# Computed Mutational Analysis of a Minibinder Against a Bacterial Tyrosine Phosphatase Domain

The target was a tyrosine specific protein phosphatases domain-containing protein from Candidatus Melainabacteria bacterium, possibly one domain of a longer chain. The binder was a 66-residue minibinder.

Target sequence: MEILAVQSNDRVPIRNFSQVEPYLFRGGQPVKEGFFALNEMGVRTVISLRWGKKVIAAEKAAVEDLGMKFISIPLNYWNLPKQETVDMFLALIDDEANHPIYVHCFHGSDRTGILLAIFRMFRQGWSFSQSYDEMRKFGFHRFRLQNFKWWLRKFSRAHGFH

Starting binder sequence: MTIKEVLLKIIEEVGEDDLEEVLEEVKKEGDAVVKFFQSQGVDIDNVDEIIEMLEAFIEEHKRRNQ

Co-folded model of the target and the binder:
Amino acid sequence: MEILAVQSNDRVPIRNFSQVEPYLFRGGQPVKEGFFALNEMGVRTVISLRWGKKVIAAEKAAVEDLGMKFISIPLNYWNLPKQETVDMFLALIDDEANHPIYVHCFHGSDRTGILLAIFRMFRQGWSFSQSYDEMRKFGFHRFRLQNFKWWLRKFSRAHGFH
Amino acid sequence: MTIKEVLLKIIEEVGEDDLEEVLEEVKKEGDAVVKFFQSQGVDIDNVDEIIEMLEAFIEEHKRRNQ
């Protein structure tokens, strides 16, 4: 894959789409055209962070109809991520049988940003500052989710990241 | 922010078809929901007004889709 293809997000019809690694992609909620694009790229696994039984069920059907694996890790706005959720997310990414992976929430910024910041720190040794800068690049809004930012800062410090 | 402004943001993400699940979560996780709304600048100490407003949104949604 050429570097120029990675930099051209307008060829994938998914809001806030980007390549994190050759095996890991991030973005917002795909529509039907977006799911077709993910499948054609060779994505094997879609991880949704959205919540809502009907929204999840509809996406599961759409993803599996195309032959991709669907995994739901629902995150709402008042239950901060638990250690078990972090461990499960990282284990899913570690498992090469899932690759390539697309991870998303609704906008592809807040919940997706939090978990990918954790991936950057725990798997790639990024500092909190580097990880938070990436969260902001993809639209993380500190005024709307201050409790998640504060939690992430505390969580990262407890695990030795600065 | 107001209670309504926070709820409308949640509804945008969850969708109106899942509002009954949101209501169930608010009833089940009342303390955590209060803390979340407080973090958004809403001055409340319980979920009663949130529940009332959610019930109104649910009833209006049902009425529109009859």

The target site combined loop residues Arg50 to Gly52, Asn76 to Asn79, Phe106, His107 and Phe143 to Leu145 with helical residues Lys53 to Val55, Arg111 and Asn147. Its segment from Cys105 to Arg111 matches the signature motif of the tyrosine phosphatase family. It therefore offered aromatic surfaces, positive charge and exposed backbone. The binder met it with helix 1, helix 2 and the loop between them.

The structures were modelled and the binding effects, however plausible, are predictions, not measurements. Each variant was compared with the parent, meaning the best design up to that point.

## 1. E12L

The mutation E12L replaced an acidic residue on binder helix 1 with a nonpolar one. In the parent, Glu12 lay against target Phe106. What the variant was predicted to do to binding, relative to the parent, was reduce it, and the parent was retained. Leu12 still contacted Phe106, so the listed contacts did not explain the loss.

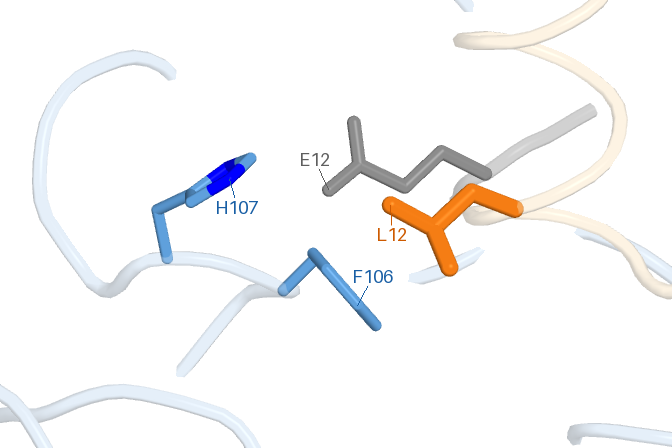
Close-up of E12L with target residues Phe106 and His107; the old side chain is gray, the new one orange and the target blue. Each close-up shows one of several predicted models, with close polar atoms joined by dashes; some don't hold up in repeat predictions, and the text doesn't count them.

## 2. E21Q

The mutation E21Q, on binder helix 2, exchanged a charged carboxylate for a neutral amide of similar size. Glu21 had contacted target Gly52 and Lys53, and its side chain had hydrogen-bonded to the backbone of Lys53. Predicted binding was improved relative to the parent, and E21Q was carried forward. The Gln21 side chain hydrogen-bonded to the backbone of both Trp51 and Lys53. The amide probably suited this exposed backbone, with no negative charge required.

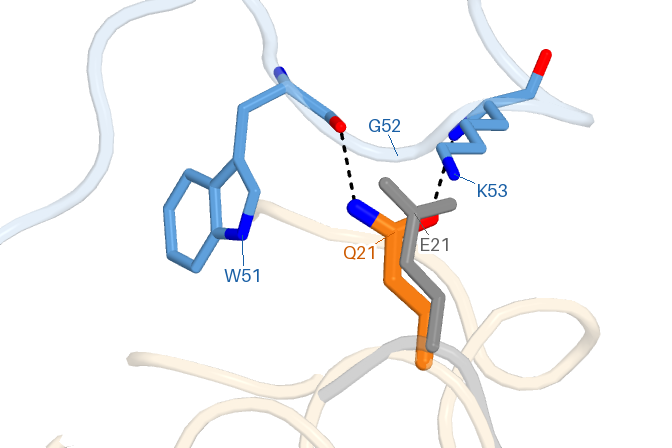
Close-up of E21Q with target residues Trp51, Gly52 and Lys53.

## 3. E13V, D18N and A32F

This variant combined E13V on helix 1, D18N in the binder loop and A32F on helix 2. Glu13 had formed salt bridges with target Arg50 and Arg111, Asp18 had hydrogen-bonded to the backbone of Lys53, Lys54 and Val55, and Ala32 had rested against Trp78. Together, the three mutations were expected to lower affinity for the target by a wide margin, and the parent was retained. The model placed none of the new residues reliably, so no new contacts could be read. Loss of the charge facing two arginines may have contributed, but the mutations were not separated.

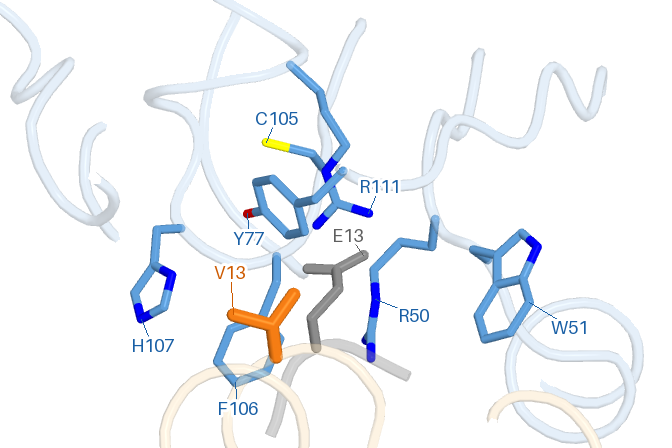
Close-up of E13V with target residues including Arg50, Trp51, Tyr77, Phe106 and Arg111.

## 4. K9M

The mutation K9M replaced a positively charged residue on helix 1 with a flexible, nonpolar one. Lys9 had contacted target Arg144. The interaction between the target and the variant was predicted to benefit, and K9M was carried forward. Met9 touched both Tyr77 and Arg144. The likely reason was removal of a like charge near Arg144, together with nonpolar contact against Tyr77.

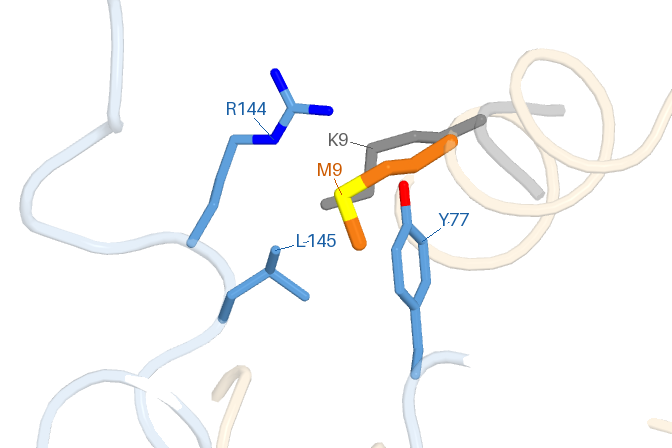
Close-up of K9M with target residues Tyr77, Arg144 and Leu145.

## 5. D17E, V33T and Q40H

This variant combined D17E in the loop with V33T and Q40H on helix 2. The backbone of Asp17 had hydrogen-bonded to target Lys54, Val33 had covered part of Trp78, and Gln40 had contacted Arg144 while its side chain hydrogen-bonded to the backbone of Leu145. Given these mutations, binding to the target was predicted to drop sharply, and the parent was retained. Glu17 kept only side-chain contact with Lys54, Thr33 had little contact with Trp78, and His40 hydrogen-bonded to the backbone of Arg144 instead. Weaker nonpolar cover at Trp78 may have mattered, but the three effects could not be separated.

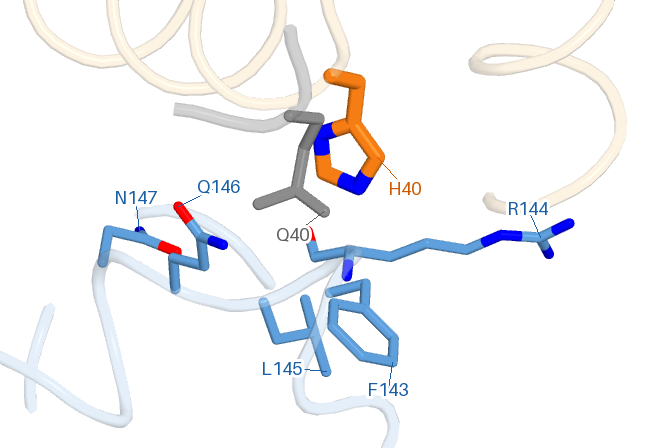
Close-up of Q40H with target residues Phe143, Arg144, Leu145, Gln146 and Asn147.

## 6. E25D

The mutation E25D shortened an acidic side chain on helix 2 while preserving its charge. Glu25 had hydrogen-bonded to target Trp51. Scored against the target, the variant gave a predicted loss in affinity, and the parent was retained. Asp25 made only marginal contact with Trp51 and Trp78. The shorter side chain probably could not maintain the hydrogen bond.

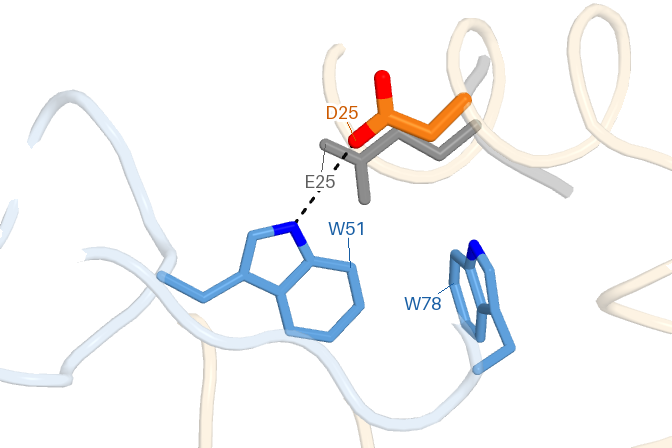
Close-up of E25D with target residues Trp51 and Trp78.

## 7. D18F, E29H and F36Y

This variant combined D18F in the loop with E29H and F36Y on helix 2. Asp18 had hydrogen-bonded to the backbone of target Lys53, Lys54 and Val55; Glu29 had hydrogen-bonded to Trp78 and Asn79; and Phe36 had contacted Tyr77, Trp78, Leu145 and Asn147. What the combination was predicted to do to binding, relative to the parent, was reduce it greatly, and the parent was retained. Phe18 lay against Trp51, Gly52 and Lys53, His29 touched only Asn79, and Tyr36 kept Tyr77 and Trp78. Lost polar contacts at positions 18 and 29 offered a plausible reason, without assigning blame to either mutation.

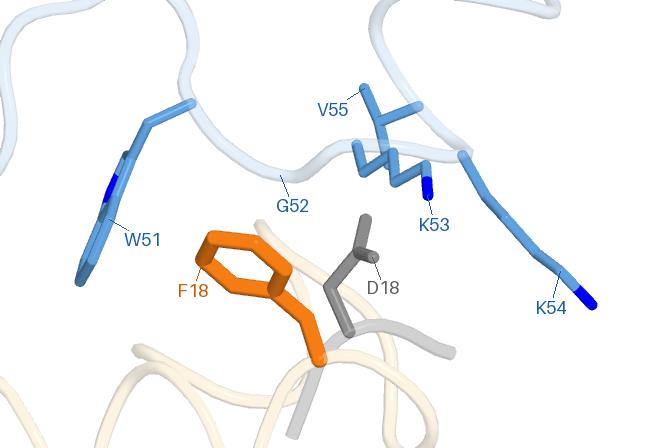
Close-up of D18F, from the combined variant, with target residues Trp51, Gly52, Lys53, Lys54 and Val55.

## 8. E13F

The mutation E13F placed a large nonpolar ring on helix 1. Glu13 had bridged target Arg50 and Arg111, touched Trp51, Tyr77 and Phe106, and hydrogen-bonded through its side chain to the backbone of Phe106. Predicted binding was much weakened relative to the parent, which was retained. Phe13 contacted Tyr77, and its backbone hydrogen-bonded to Arg111. The ring could not replace the negative charge between the two arginines, which probably accounted for the loss.

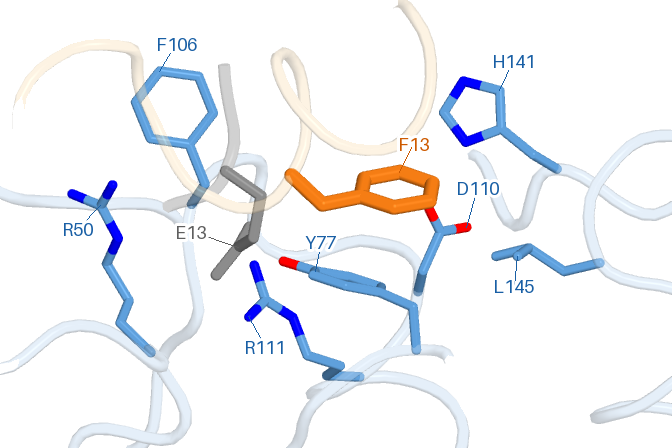
Close-up of E13F with target residues including Arg50, Tyr77, Phe106 and Arg111.

## 9. E13Y

The mutation E13Y tested an aromatic residue with a hydroxyl group at the same helix 1 position, where Glu13 had made the salt bridges to target Arg50 and Arg111. It was expected to lower affinity for the target substantially, and the parent was retained. Tyr13 contacted Tyr77, Phe106 and His107, and its backbone still hydrogen-bonded to Arg50. Both salt bridges were absent, suggesting that added aromatic contact did not compensate for the lost charge.

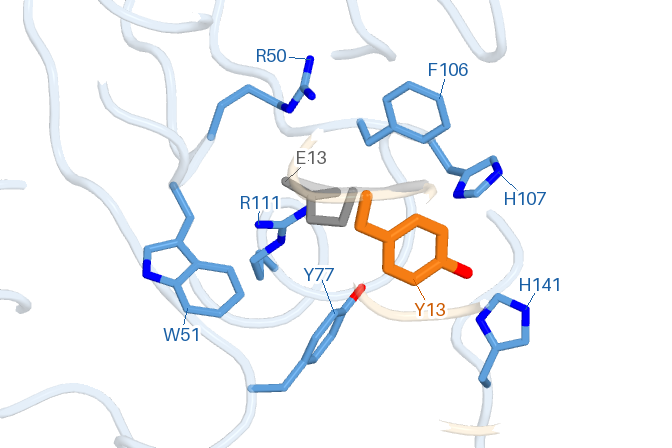
Close-up of E13Y with target residues including Arg50, Tyr77, Phe106, His107 and Arg111.

## 10. D18N

The mutation D18N neutralized a loop residue with little change in size. Asp18 had contacted target Gly52, Lys53 and Lys54, and its side chain had hydrogen-bonded to the backbone of Lys53, Lys54 and Val55. The interaction between the target and the variant was predicted to suffer, and the parent was retained. Asn18 kept the backbone hydrogen bonds to Lys53 and Lys54 but lost the one to Val55. That partial loss of polar contact was a plausible reason.

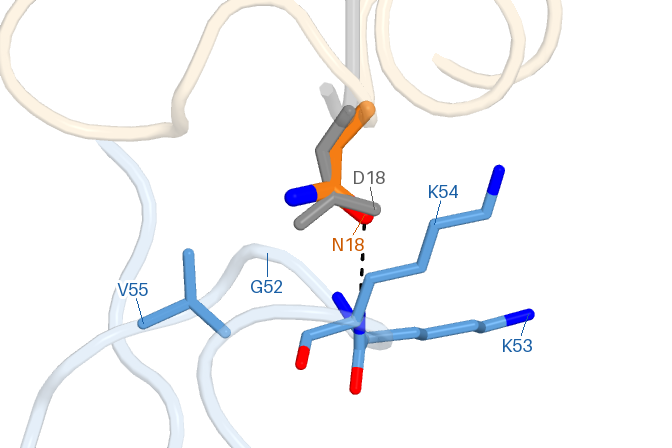
Close-up of D18N with target residues Gly52, Lys53, Lys54 and Val55.

## 11. D18F

The mutation D18F, now made alone, replaced the same loop aspartate and its hydrogen bonds to the target backbone with a bulky nonpolar ring. Binding to the target was predicted to drop sharply, and the parent was retained. Phe18 touched Trp51, Gly52 and Lys53, but none of the side-chain hydrogen bonds remained. A nonpolar ring could not supply them, which probably outweighed the contact with Trp51.

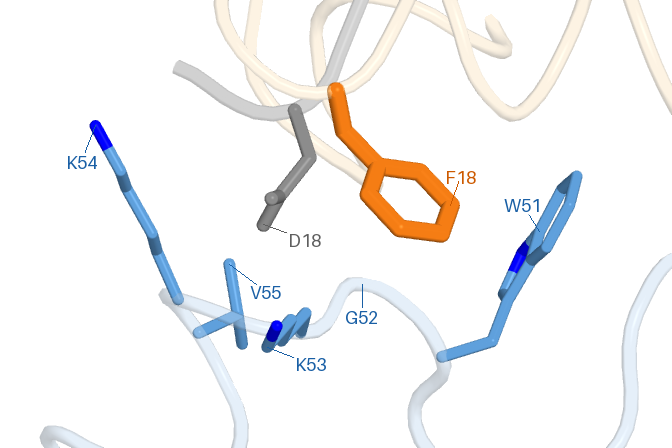
Close-up of D18F, made alone, with target residues Trp51, Gly52, Lys53, Lys54 and Val55.

## 12. D18Q

The mutation D18Q kept a polar side chain at this loop position but made it longer and neutral. The parent contacts were again those of Asp18 with target Gly52 through Val55. Scored against the target, the variant gave a large predicted loss in affinity, and the parent was retained. Gln18 contacted only Lys54, without a hydrogen bond to the backbone. Its greater length probably fitted this loop poorly.

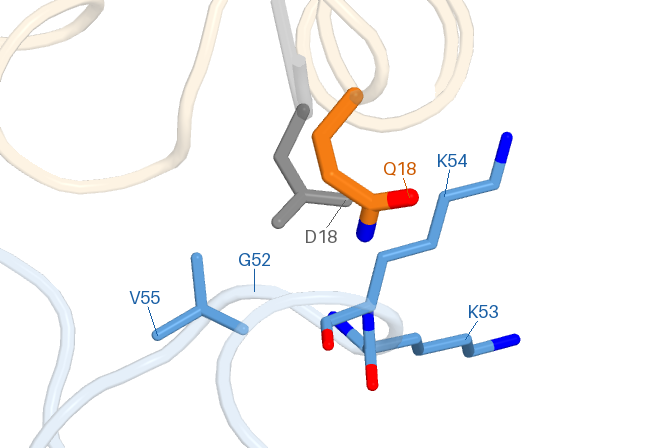
Close-up of D18Q with target residues Gly52, Lys53, Lys54 and Val55.

## 13. E13D, D18S and F36Y

This variant combined E13D on helix 1, D18S in the loop and F36Y on helix 2. Glu13 had bridged target Arg50 and Arg111, Asp18 had hydrogen-bonded to the backbone of Lys53 through Val55, and Phe36 had contacted Tyr77, Trp78, Leu145 and Asn147. What the combination was predicted to do to binding, relative to the parent, was improve it, and all three mutations were carried forward. Asp13 kept both salt bridges and hydrogen-bonded to Tyr77; Ser18 hydrogen-bonded to the backbone of Lys54; and Tyr36 hydrogen-bonded to the backbone of Arg144. Retained charge and new polar contacts may have helped, but the gain belonged to the set.

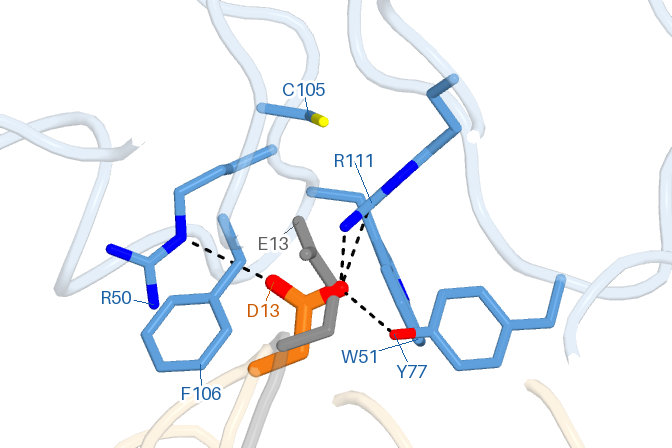
Close-up of E13D with target residues including Arg50, Trp51, Tyr77, Phe106 and Arg111.

## 14. E12D, D13N and V22T

This variant combined E12D and D13N on helix 1 with V22T on helix 2. Glu12 had contacted target Phe106, Asp13 had bridged Arg50 and Arg111, and Val22 had sat at the margin of Trp78. Predicted binding was much weakened relative to the parent, which was retained. The modelled placement was too uncertain to assign new contacts. Neutralizing Asp13 beside two arginines was a plausible contributor, though not an isolated one.

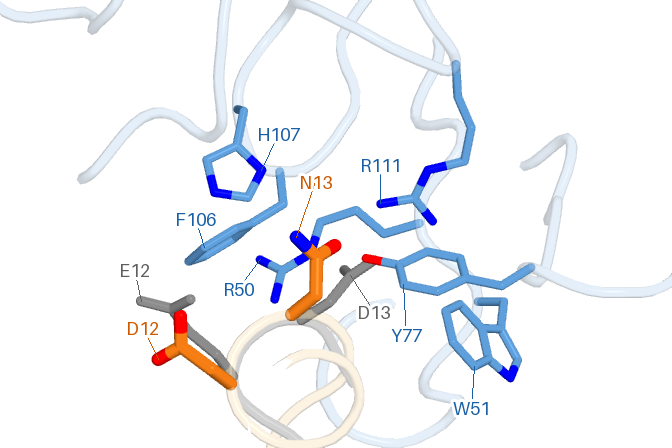
Close-up of E12D and D13N, laid onto the earlier design's pose, with target residues including Arg50, Phe106 and Arg111.

## 15. I10M, Q21F and Q40M

This variant combined I10M on helix 1 with Q21F and Q40M on helix 2. Ile10 had contacted target Trp51 and Tyr77, while the side chains of Gln21 and Gln40 had hydrogen-bonded to the backbone of Trp51 and Lys53, and of Phe143, respectively. The three mutations were expected to lower affinity for the target substantially, and the parent was retained. Met10 touched Tyr77 and Trp78, Phe21 touched Trp51, and Met40 had only slight contact with Arg144 and Leu145. Both glutamine positions lost their polar contacts, a likely but unseparated cause.

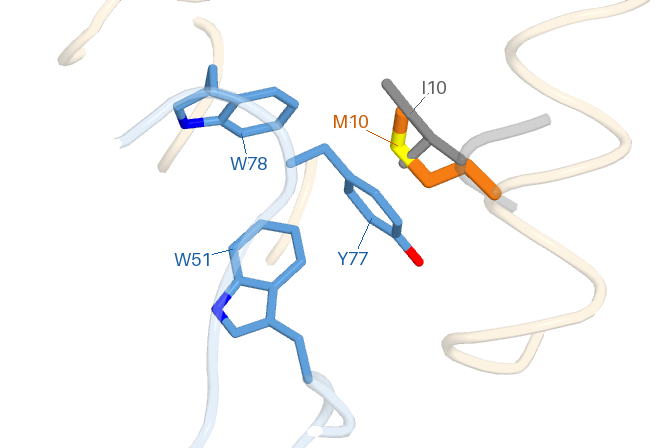
Close-up of I10M with target residues Trp51, Tyr77 and Trp78.

## 16. Q40Y

The mutation Q40Y placed an aromatic residue near the end of the helix 2 contact surface. The Gln40 side chain had hydrogen-bonded to the backbone of target Phe143. The interaction between the target and the variant was predicted to suffer badly, and the parent was retained. Tyr40 lay against Arg144 without that hydrogen bond. The larger ring probably did not substitute for the compact amide.

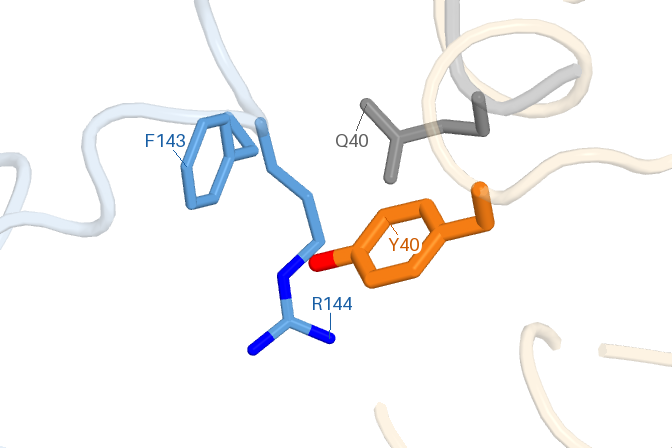
Close-up of Q40Y with target residues Phe143 and Arg144.

## 17. V14P

The mutation V14P introduced proline within helix 1. Val14 had contacted target Trp51 and Gly52. Binding to the target was predicted to drop, and the parent was retained. Pro14 kept contact with Trp51 but lost Gly52. Proline generally fits poorly inside a helix, so local strain may have contributed.

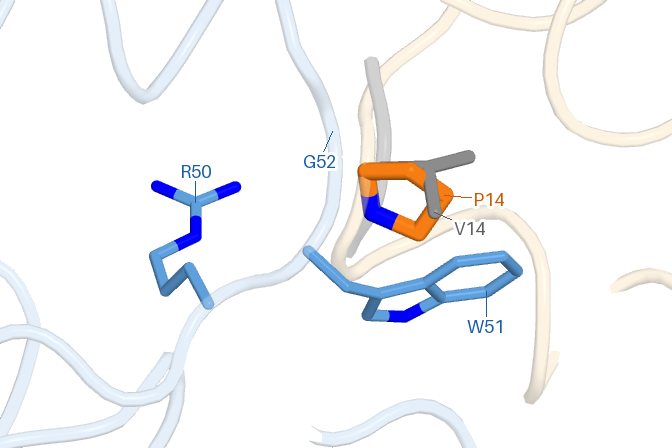
Close-up of V14P with target residues Arg50, Trp51 and Gly52.

## Final design and what the target wants

The best design was the one carrying K9M, E13D, D18S, E21Q and F36Y. Its predicted binding was far better than that of the starting design, and its modelled interface was confident.

Final binder sequence: MTIKEVLLMIIEDVGEDSLEQVLEEVKKEGDAVVKYFQSQGVDIDNVDEIIEMLEAFIEEHKRRNQ

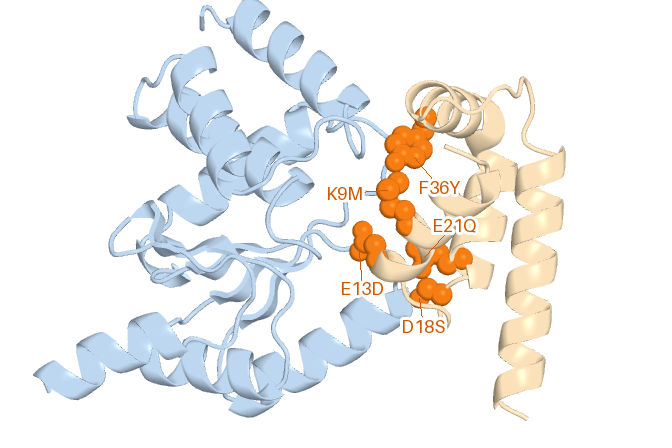
The whole final complex, with the target pale blue, the binder pale orange and side chains that differ from the start shown as orange spheres.

The predictions favor an acidic residue at binder position 13, facing target Arg50 and Arg111. Phenylalanine and tyrosine each failed there alone, and valine and asparagine appeared only in losing combinations. Aspartate was favored within a combination, so its advantage over glutamate remains unproven.

Position 18 favors a compact polar residue able to reach the target backbone around Lys54. Phenylalanine and glutamine were strongly disfavored, and asparagine was disfavored less severely. Serine was accepted only alongside other mutations.

On helix 2, glutamine is favored at position 21, and also at position 40, where tyrosine alone was strongly disfavored. Glutamate is preferred to the shorter aspartate at position 25, where it reaches Trp51. Position 36 supports an aromatic residue against Tyr77 and Trp78, but tyrosine appeared in both a losing and a winning combination, so its own effect is unresolved.

On helix 1, methionine is favored over lysine at position 9, beside Tyr77 and Arg144. Glutamate is preferred to leucine at position 12, for reasons the contacts leave open, and valine to proline at position 14. Overall, the predictions advise against trading charge or backbone hydrogen bonds for aromatic bulk, even where the new ring finds a surface to touch.